A two-helix minibinder against a PadR family regulator

A phenylalanine, flanked by others of its kind, lies at the heart of a largely helical binding site on the PadR family transcriptional regulator from Candidatus Termiticorpusculum sp. The target sequence may represent just one domain of that protein, and the binder is a 67-residue minibinder.

Target: MTPQSSLKPHKLLTDFNRLYILTQLYSGPQYGYQLISSAQTTLKKNLSPSAVYPFLEQLETNGYLTHTTTLIGERQRKTYQLTPKGQMLCLELFSRFSEIFAPAFSANNNSKSNPTQ

Starting binder: SPKEKRRRLVAKLRKLALDYLRKAERGELTEEEAERYDREFRELAREIKRAVKEGKRELRREMRRAA

The two are predicted to dock like this:
């Protein structure tokens, strides 16, 4: 048995937490704490900063995301925004995510009900 | 505008997915509701696919201008 050479470029499609964060970033610039707080509240999952910030750093390293820093008093605030390259990544992912519910999946286990055989 | 339309479609997708997940997680989905969500996701998928094609063309044009 040889698995496909890759699981397709859809690893993000199997992690809804990351897809959710990307949809927020696509809506406009976001503070880091807003992304984490919103995800924790909305997804009702224990989504820690230690899971979110490395993902944001990965996006930055790959040129999909950038940030600007503003000092308000002594506090540092980072606002994250998608680069044009990041916007194209998101559009591709959202298109593929929407196709998950298309009807042309494998016939082996495509039914919501078990076939009565 | 095309960019604004794309943002609205993405916001629709986010809201629909969240509504579905919240109901599914609480065990509150009826079979009829699940089928309705499936239809709504499929319809939205077609809209987003068209918008993606348009957006990719527009973004490539903008990136070429910036270069």
């Amino acid at each position: 048995m040889t698995p496909q050479s890759s699981l397709k470029p859809h690893k993000l499609l199997t992690d809804f937490n990351r897809l959710y964060i990307l949809t927020q970033l696509y809506s406009g610039p976001q503070y880091g704490y807003q992304l984490i707080s919103s995800a924790q509240t909305t997804l009702k999952k224990n989504l820690s900063p230690s899971a979110v910030y490395p993902f944001l750093e990965q996006l930055e390293t790959n040129g999909y995301l950038t940030h600007t820093t503003t000092l308000i008093g002594e506090r540092q605030r980072k606002t994250y925004q998608l680069t044009p390259k990041g916007q194209m990544l998101c559009l591709e992912l959202f298109s593929r995510f929407s196709e998950i519910f298309a009807p042309a999946f494998s016939a082996n286990n495509n039914s919501k009900s078990n076939p009565t055989q | 505008s095309p960019k604004e339309k794309r943002r609205r479609l993405v916001a629709k997708l986010r809201k629909l997915a969240l509504d579905y997940l919240r109901k599914a997680e609480r065990g509150e989905l009826t079979e009829e509701e699940a089928e309705r969500y499936d239809r709504e996701f499929r319809e939205l998928a077609r809209e987003i696919k068209r918008a993606v094609k348009e957006g990719k063309r527009e973004l490539r044009r903008e990136m070429r201008r910036a270069a």

That phenylalanine is the target's Phe97, which meets binder Leu13 and Ala17 in the starting design. The structures and binding effects described here, however plausible, are computed predictions and have not been measured. Each mutant is made from and compared with the parent, meaning the best design so far. Substitutions are always in the binder.

1. Problem: Glu25, in helix 1, has no steady contact with the target. Is Glu25Ser predicted to improve complementarity at the interface? Solution: No, predicted binding worsens, and the parent stays. The mutant cannot be placed on the target with confidence. The contacts do not explain this, though serine may support the helix less well than glutamate.

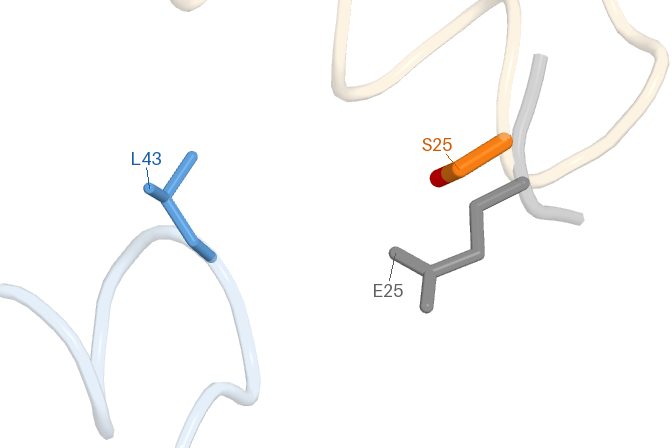
Glu25Ser near target Leu43, with the old side chain gray, the new one orange and target residues blue, as in all the close-ups. Here and below, any dashes link polar atoms that lie close in one sampled model; only those that persist from model to model count as bonds in the text.

2. Problem: Arg14, in helix 1, packs against target Tyr20 and Thr23 and hydrogen-bonds to Ser27 and the Thr23 backbone. Does Arg14Gln lose or gain predicted affinity? Solution: It gains a great deal in the prediction and becomes the parent. The binder shifts, and Gln14 lies against target Phe16, Tyr20 and Phe97, hydrogen-bonding to the Phe16 backbone. Binder Lys3 and Arg6 pick up interactions around target Tyr26, while Val10 leaves that ring and Leu21 leaves Phe16. A shorter, neutral amide probably suits these aromatic surroundings better than a long cation.

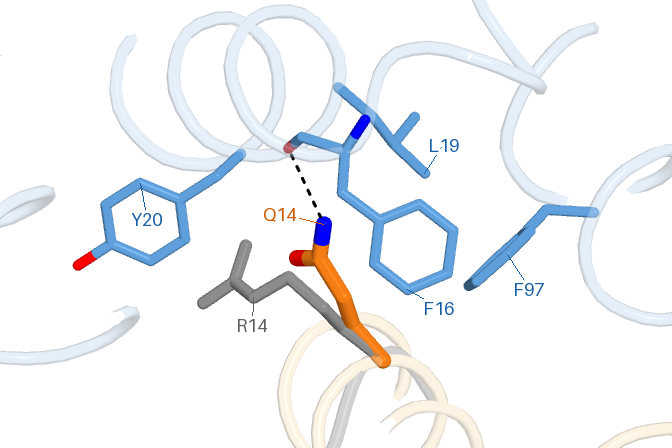
Arg14Gln with target Phe16, Leu19, Tyr20 and Phe97, the old binder superposed on the new pose.

3. Problem: Gln14 now sits among the target's aromatic rings, bonded to the Phe16 backbone. Is predicted binding lost with Gln14Lys? Solution: Yes, it declines sharply, and Gln14 is kept. No reliable pose emerges. Lysine and arginine both fare worse than glutamine, suggesting that a positive charge is costly to enclose here.

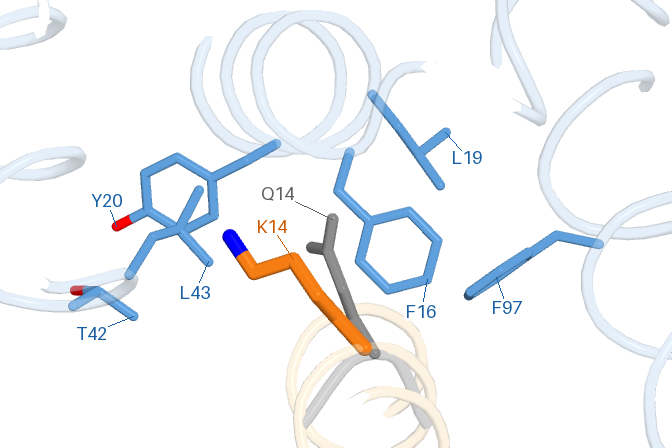
Gln14Lys superposed on the parent's pose, with target Phe16, Leu19, Tyr20, Thr42, Leu43 and Phe97.

4. Problem: Val10, in helix 1, rests against target Thr23 and Phe94. Does Val10Ser improve the modelled fit? Solution: No, predicted binding is far worse, and valine stays. The mutant's placement is uncertain. A small hydroxyl side chain probably leaves a gap where valine's methyl groups cover a nonpolar surface.

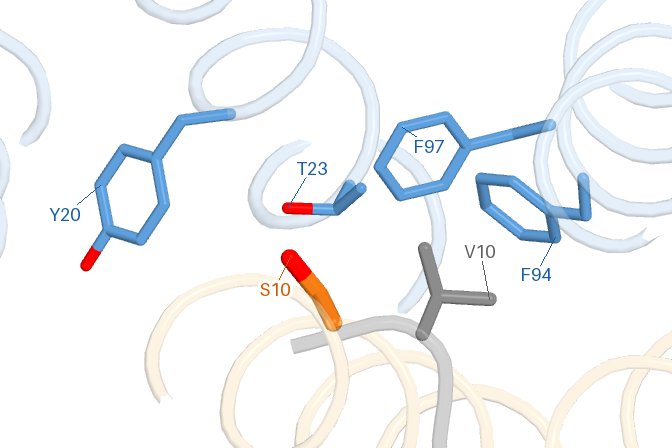
Val10Ser superposed on the parent's pose, with target Tyr20, Thr23, Phe94 and Phe97.

5. Problem: Ala45, in helix 2, packs against target Ser98. Does Ala45Val lose or gain predicted affinity? Solution: It is predicted to lose heavily, so the parent is unchanged. There is no trustworthy pose to inspect, but the helices may approach too closely here to admit a branched side chain.

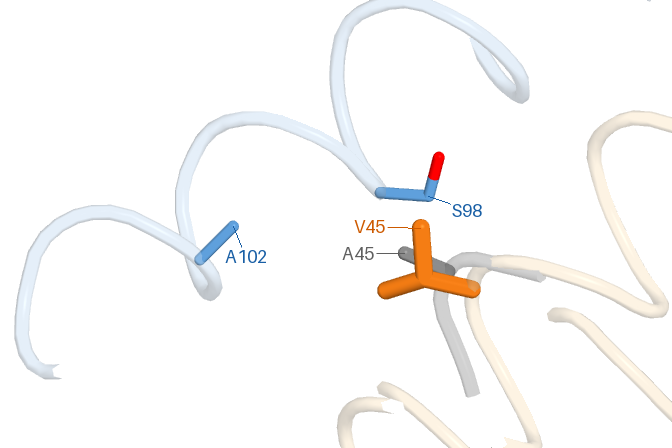
Ala45Val with target Ser98 and Ala102.

6. Problem: Lys3, near the start of helix 1, lies along target Tyr26 and hydrogen-bonds to Gln87. Is predicted binding lost with Lys3Val? Solution: Yes, it falls steeply, and lysine is retained. Val3 makes no lasting target contact. Binder Gln14 also loses its packing with Phe16, and Val52 its packing with Phe94. Valine seems too short to reach the tyrosine ring, and its side chain cannot donate a hydrogen bond.

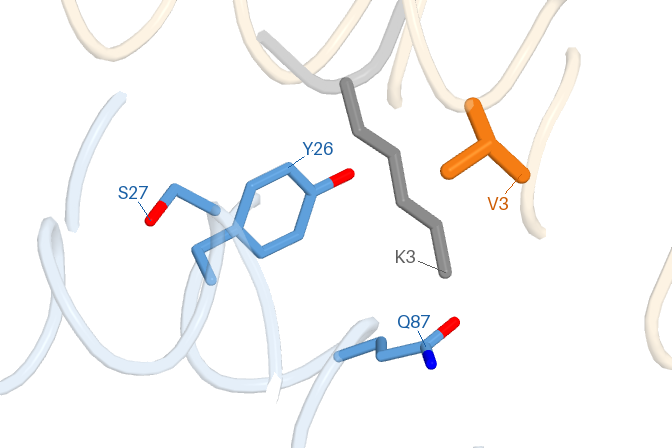
Lys3Val with target Tyr26, Ser27 and Gln87.

7. Problem: Phe41, in helix 2, meets target Phe101 and Phe105. Is Phe41Glu predicted to improve complementarity? Solution: No, modelled binding worsens greatly, and the parent stands. Glu41 still touches Phe101 and now Ala102, but not Phe105. Other contacts rearrange, with binder Arg6 losing its packing on Tyr26 and Lys49 on Glu99. The likely cost is a carboxylate pressed against a hydrophobic patch that cannot replace its surrounding water.

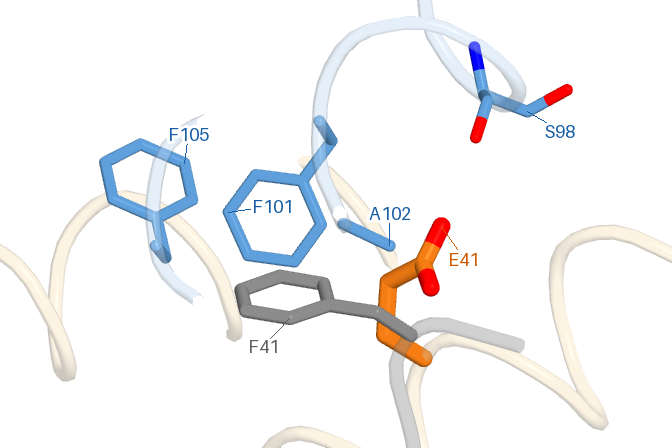
Phe41Glu with target Ser98, Phe101, Ala102 and Phe105.

8. Problem: The parent's Lys3 touches target Tyr26 and bonds to Gln87. Does Lys3Glu lose or gain predicted affinity? Solution: The predicted loss is large, and Lys3 stays. The mutant finds no convincing pose. With valine also faring poorly, the position appears to favor lysine's combination of reach and positive charge, which suits an aromatic face.

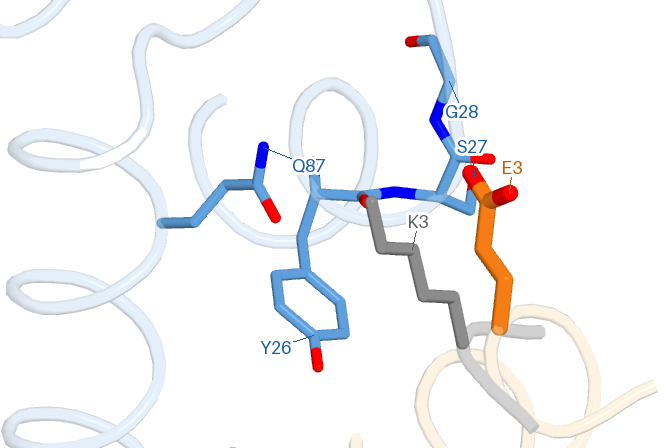
Lys3Glu superposed on the parent's pose, with target Tyr26, Ser27, Gly28 and Gln87.

9. Problem: Ala45 presents just a methyl group to target Ser98. Is predicted binding lost with Ala45Met? Solution: Yes, it drops severely, and alanine remains. Again the binder cannot be placed confidently. Flexible methionine and branched valine both do badly, which points to a shortage of room more than to a problem of shape.

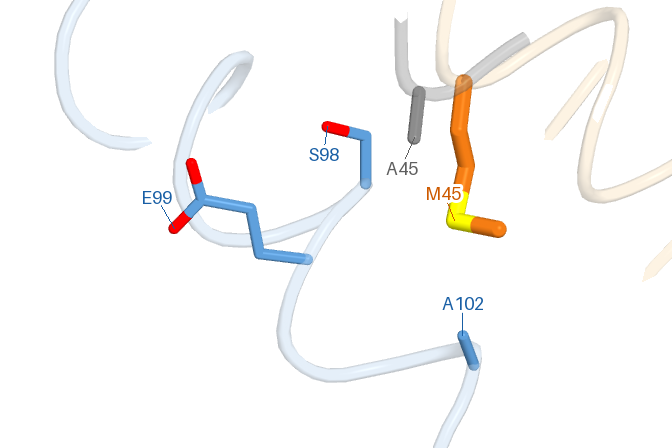
Ala45Met with target Ser98, Glu99 and Ala102.

10. Problem: Glu31, in helix 2, makes no persistent target contact. Does Glu31Val improve the modelled fit? Solution: No, predicted binding is about the same, and the substitution is not carried forward. Val31 is likewise out of contact, which probably explains the indifference. Elsewhere, binder Tyr20 gains packing with target Phe101, and Gln14 loses it with Phe16.

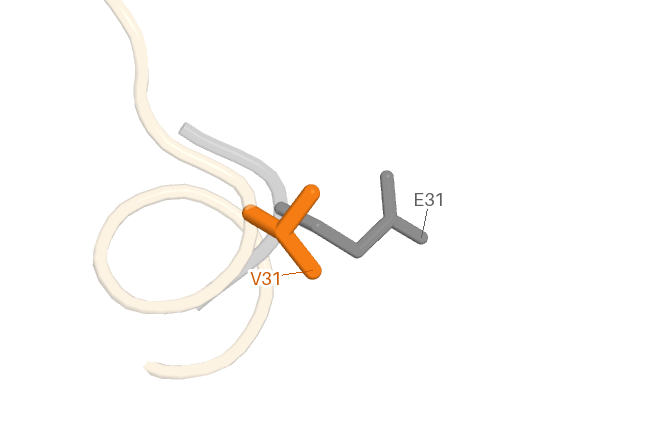
Glu31Val, the old binder superposed on the new pose, with no target residue near enough to draw.

11. Problem: The binder's own Tyr20, in helix 1, packs against target Phe105. Does Tyr20Leu lose or gain predicted affinity? Solution: It loses a great deal in the prediction, so tyrosine is kept. Leu20 still touches Phe105, and the contacts therefore offer little explanation. Leucine lacks both the ring and the hydroxyl, and either might matter.

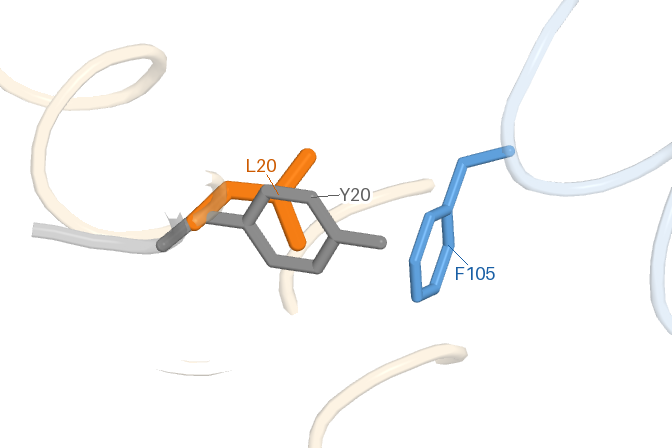
Binder Tyr20Leu with target Phe105.

12. Problem: The same binder Tyr20 lies against target Phe105. Is predicted binding lost with Tyr20Phe? Solution: Yes, it declines sharply, and the parent holds. Phe20 meets Phe101 instead. Along helix 1, Arg7 loses target Gln24, Ala17 loses Phe16, and Gln14 loses its bond to the Phe16 backbone. Both replacements lack the hydroxyl, so it may help position the side chain or the helices, although no target hydrogen bond accounts for this.

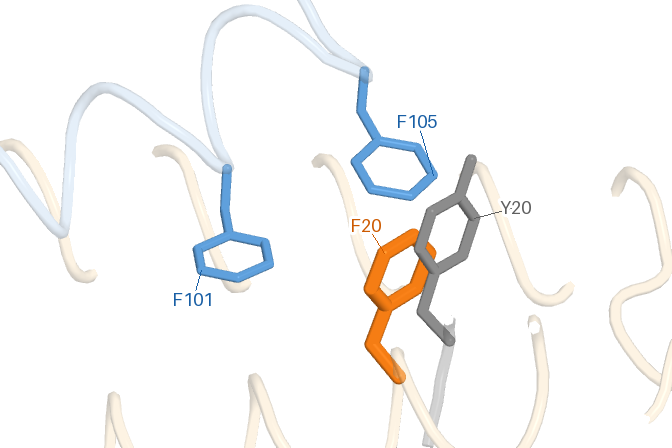
Binder Tyr20Phe with target Phe101 and Phe105.

13. Problem: Val52, in helix 2, nestles against target Leu91, Phe94 and Ser95. Is Val52Leu predicted to improve complementarity? Solution: No, modelled binding worsens, and valine stays. Leu52 lies against Met88, Leu91 and Glu92, and the binder shifts. Some new helix 1 contacts form, but Lys3 loses Tyr26 and Gln87, and Arg6 its hydrogen bond to Tyr26. The longer side chain probably fits only by displacing the binder.

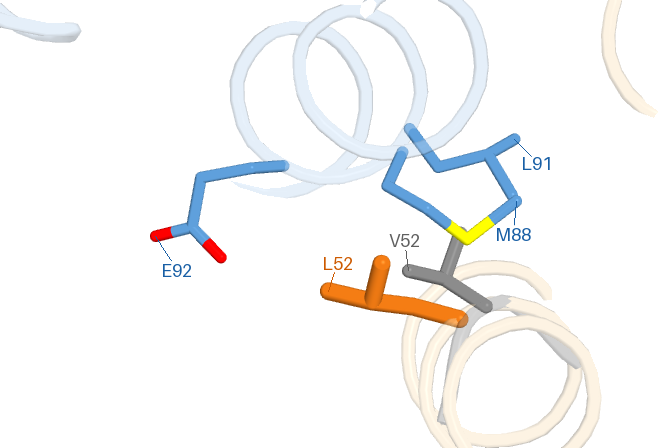
Val52Leu with target Met88, Leu91 and Glu92, the old binder superposed on the new pose.

14. Problem: Arg7, in helix 1, stretches across target Thr23, Gln24 and Ser27. Does Arg7Tyr lose or gain predicted affinity? Solution: It gains predicted affinity and becomes the parent, retaining Gln14. Tyr7 covers the same residues and adds a hydrogen bond to Gln24. Binder Gln14 now packs against and bonds to Thr23, giving up its bond to the Phe16 backbone. Lys3 loses its bond to Gln87, and Val52 its contact with Phe94. A rigid ring with a polar tip probably suits this uncharged, polar surface better than a flexible cation.

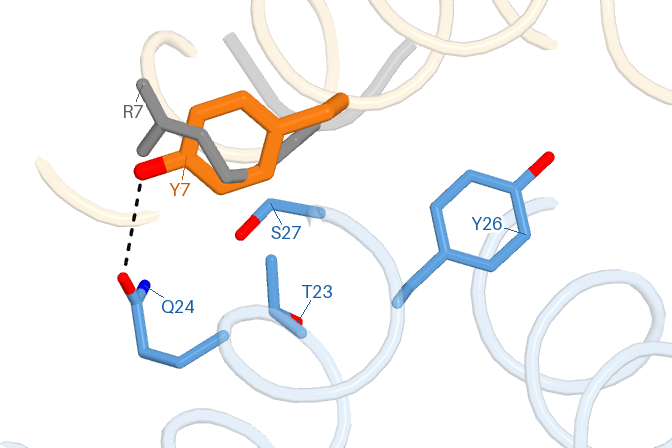
Arg7Tyr with target Thr23, Gln24, Tyr26 and Ser27.

15. Problem: Lys49, in helix 2, forms a salt bridge with target Glu99. Is predicted binding lost with Lys49Asn? Solution: Yes, it declines, and lysine is kept. Asn49 hydrogen-bonds to Ser95 instead. Binder Asp38 gains contact with Phe105, while Gln14 loses its hold on Thr23. The short, neutral amide cannot replace the charge pairing, but the change at Gln14 may also contribute.

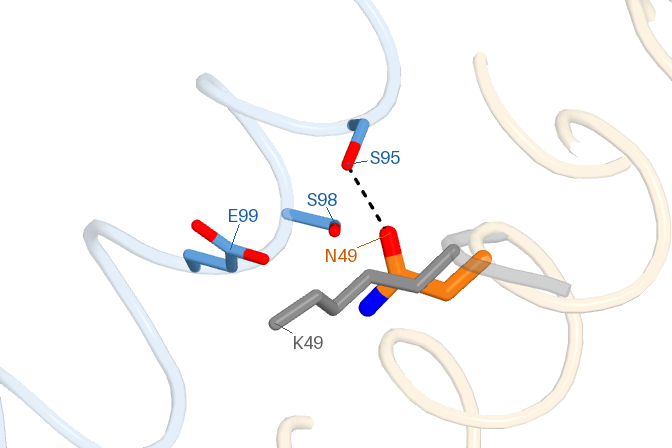
Lys49Asn with target Ser95, Ser98 and Glu99.

16. Problem: In the current parent, Phe41 packs against target Phe101 and Ala102. Does Phe41Leu improve the modelled fit? Solution: No, predicted binding is essentially unchanged, and Phe41 stays. Leu41 only grazes Phe101, and the salt bridge from binder Lys49 to Glu99 disappears, so that bridge seems dispensable in this mutant. Set beside the glutamate result, this suggests that nonpolar character matters more than aromaticity at position 41.

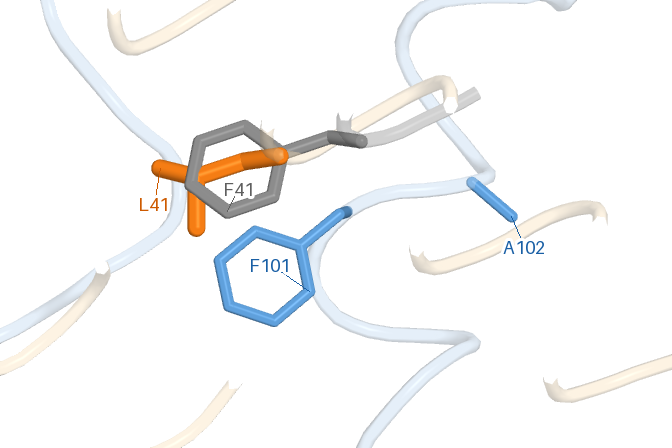
Phe41Leu with target Phe101 and Ala102.

The best design overall is Arg7Tyr/Arg14Gln. It is predicted to bind far better than the starting design, with a confidently modelled interface.

Final binder: SPKEKRYRLVAKLQKLALDYLRKAERGELTEEEAERYDREFRELAREIKRAVKEGKRELRREMRRAA

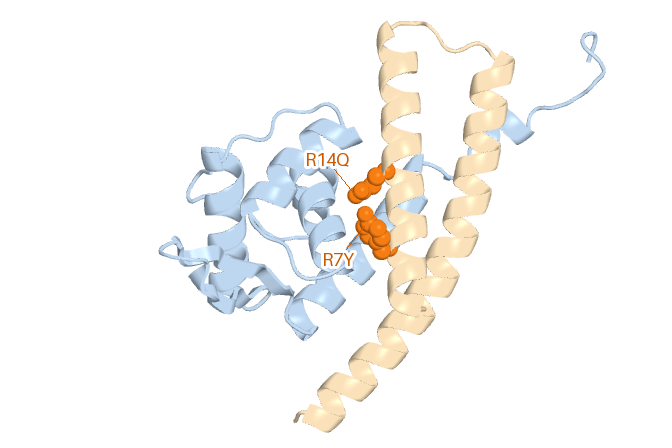
The whole final complex, with the target pale blue, the binder pale orange and the side chains that differ from the start as orange spheres.

On helix 1, the predictions favor a neutral amide at position 14, among target Phe16, Tyr20, Thr23 and Phe97, and tyrosine at 7, across Thr23, Gln24 and Ser27. They favor nonpolar valine at 10, against Thr23 and Phe94, and lysine at 3, reaching Tyr26. Binder Tyr20 and Glu25 are worth keeping, although their target contacts do not explain why.

On helix 2, they favor phenylalanine or leucine at 41 near target Phe101, tiny alanine at 45 against Ser98, lysine at 49 near Glu99, and compact valine at 52 against Leu91. They argue against positive charge at 14, negative charge at 3 or 41, a short side chain at 3, a small polar one at 10, removing the hydroxyl at 20, and extra bulk at 45 or 52.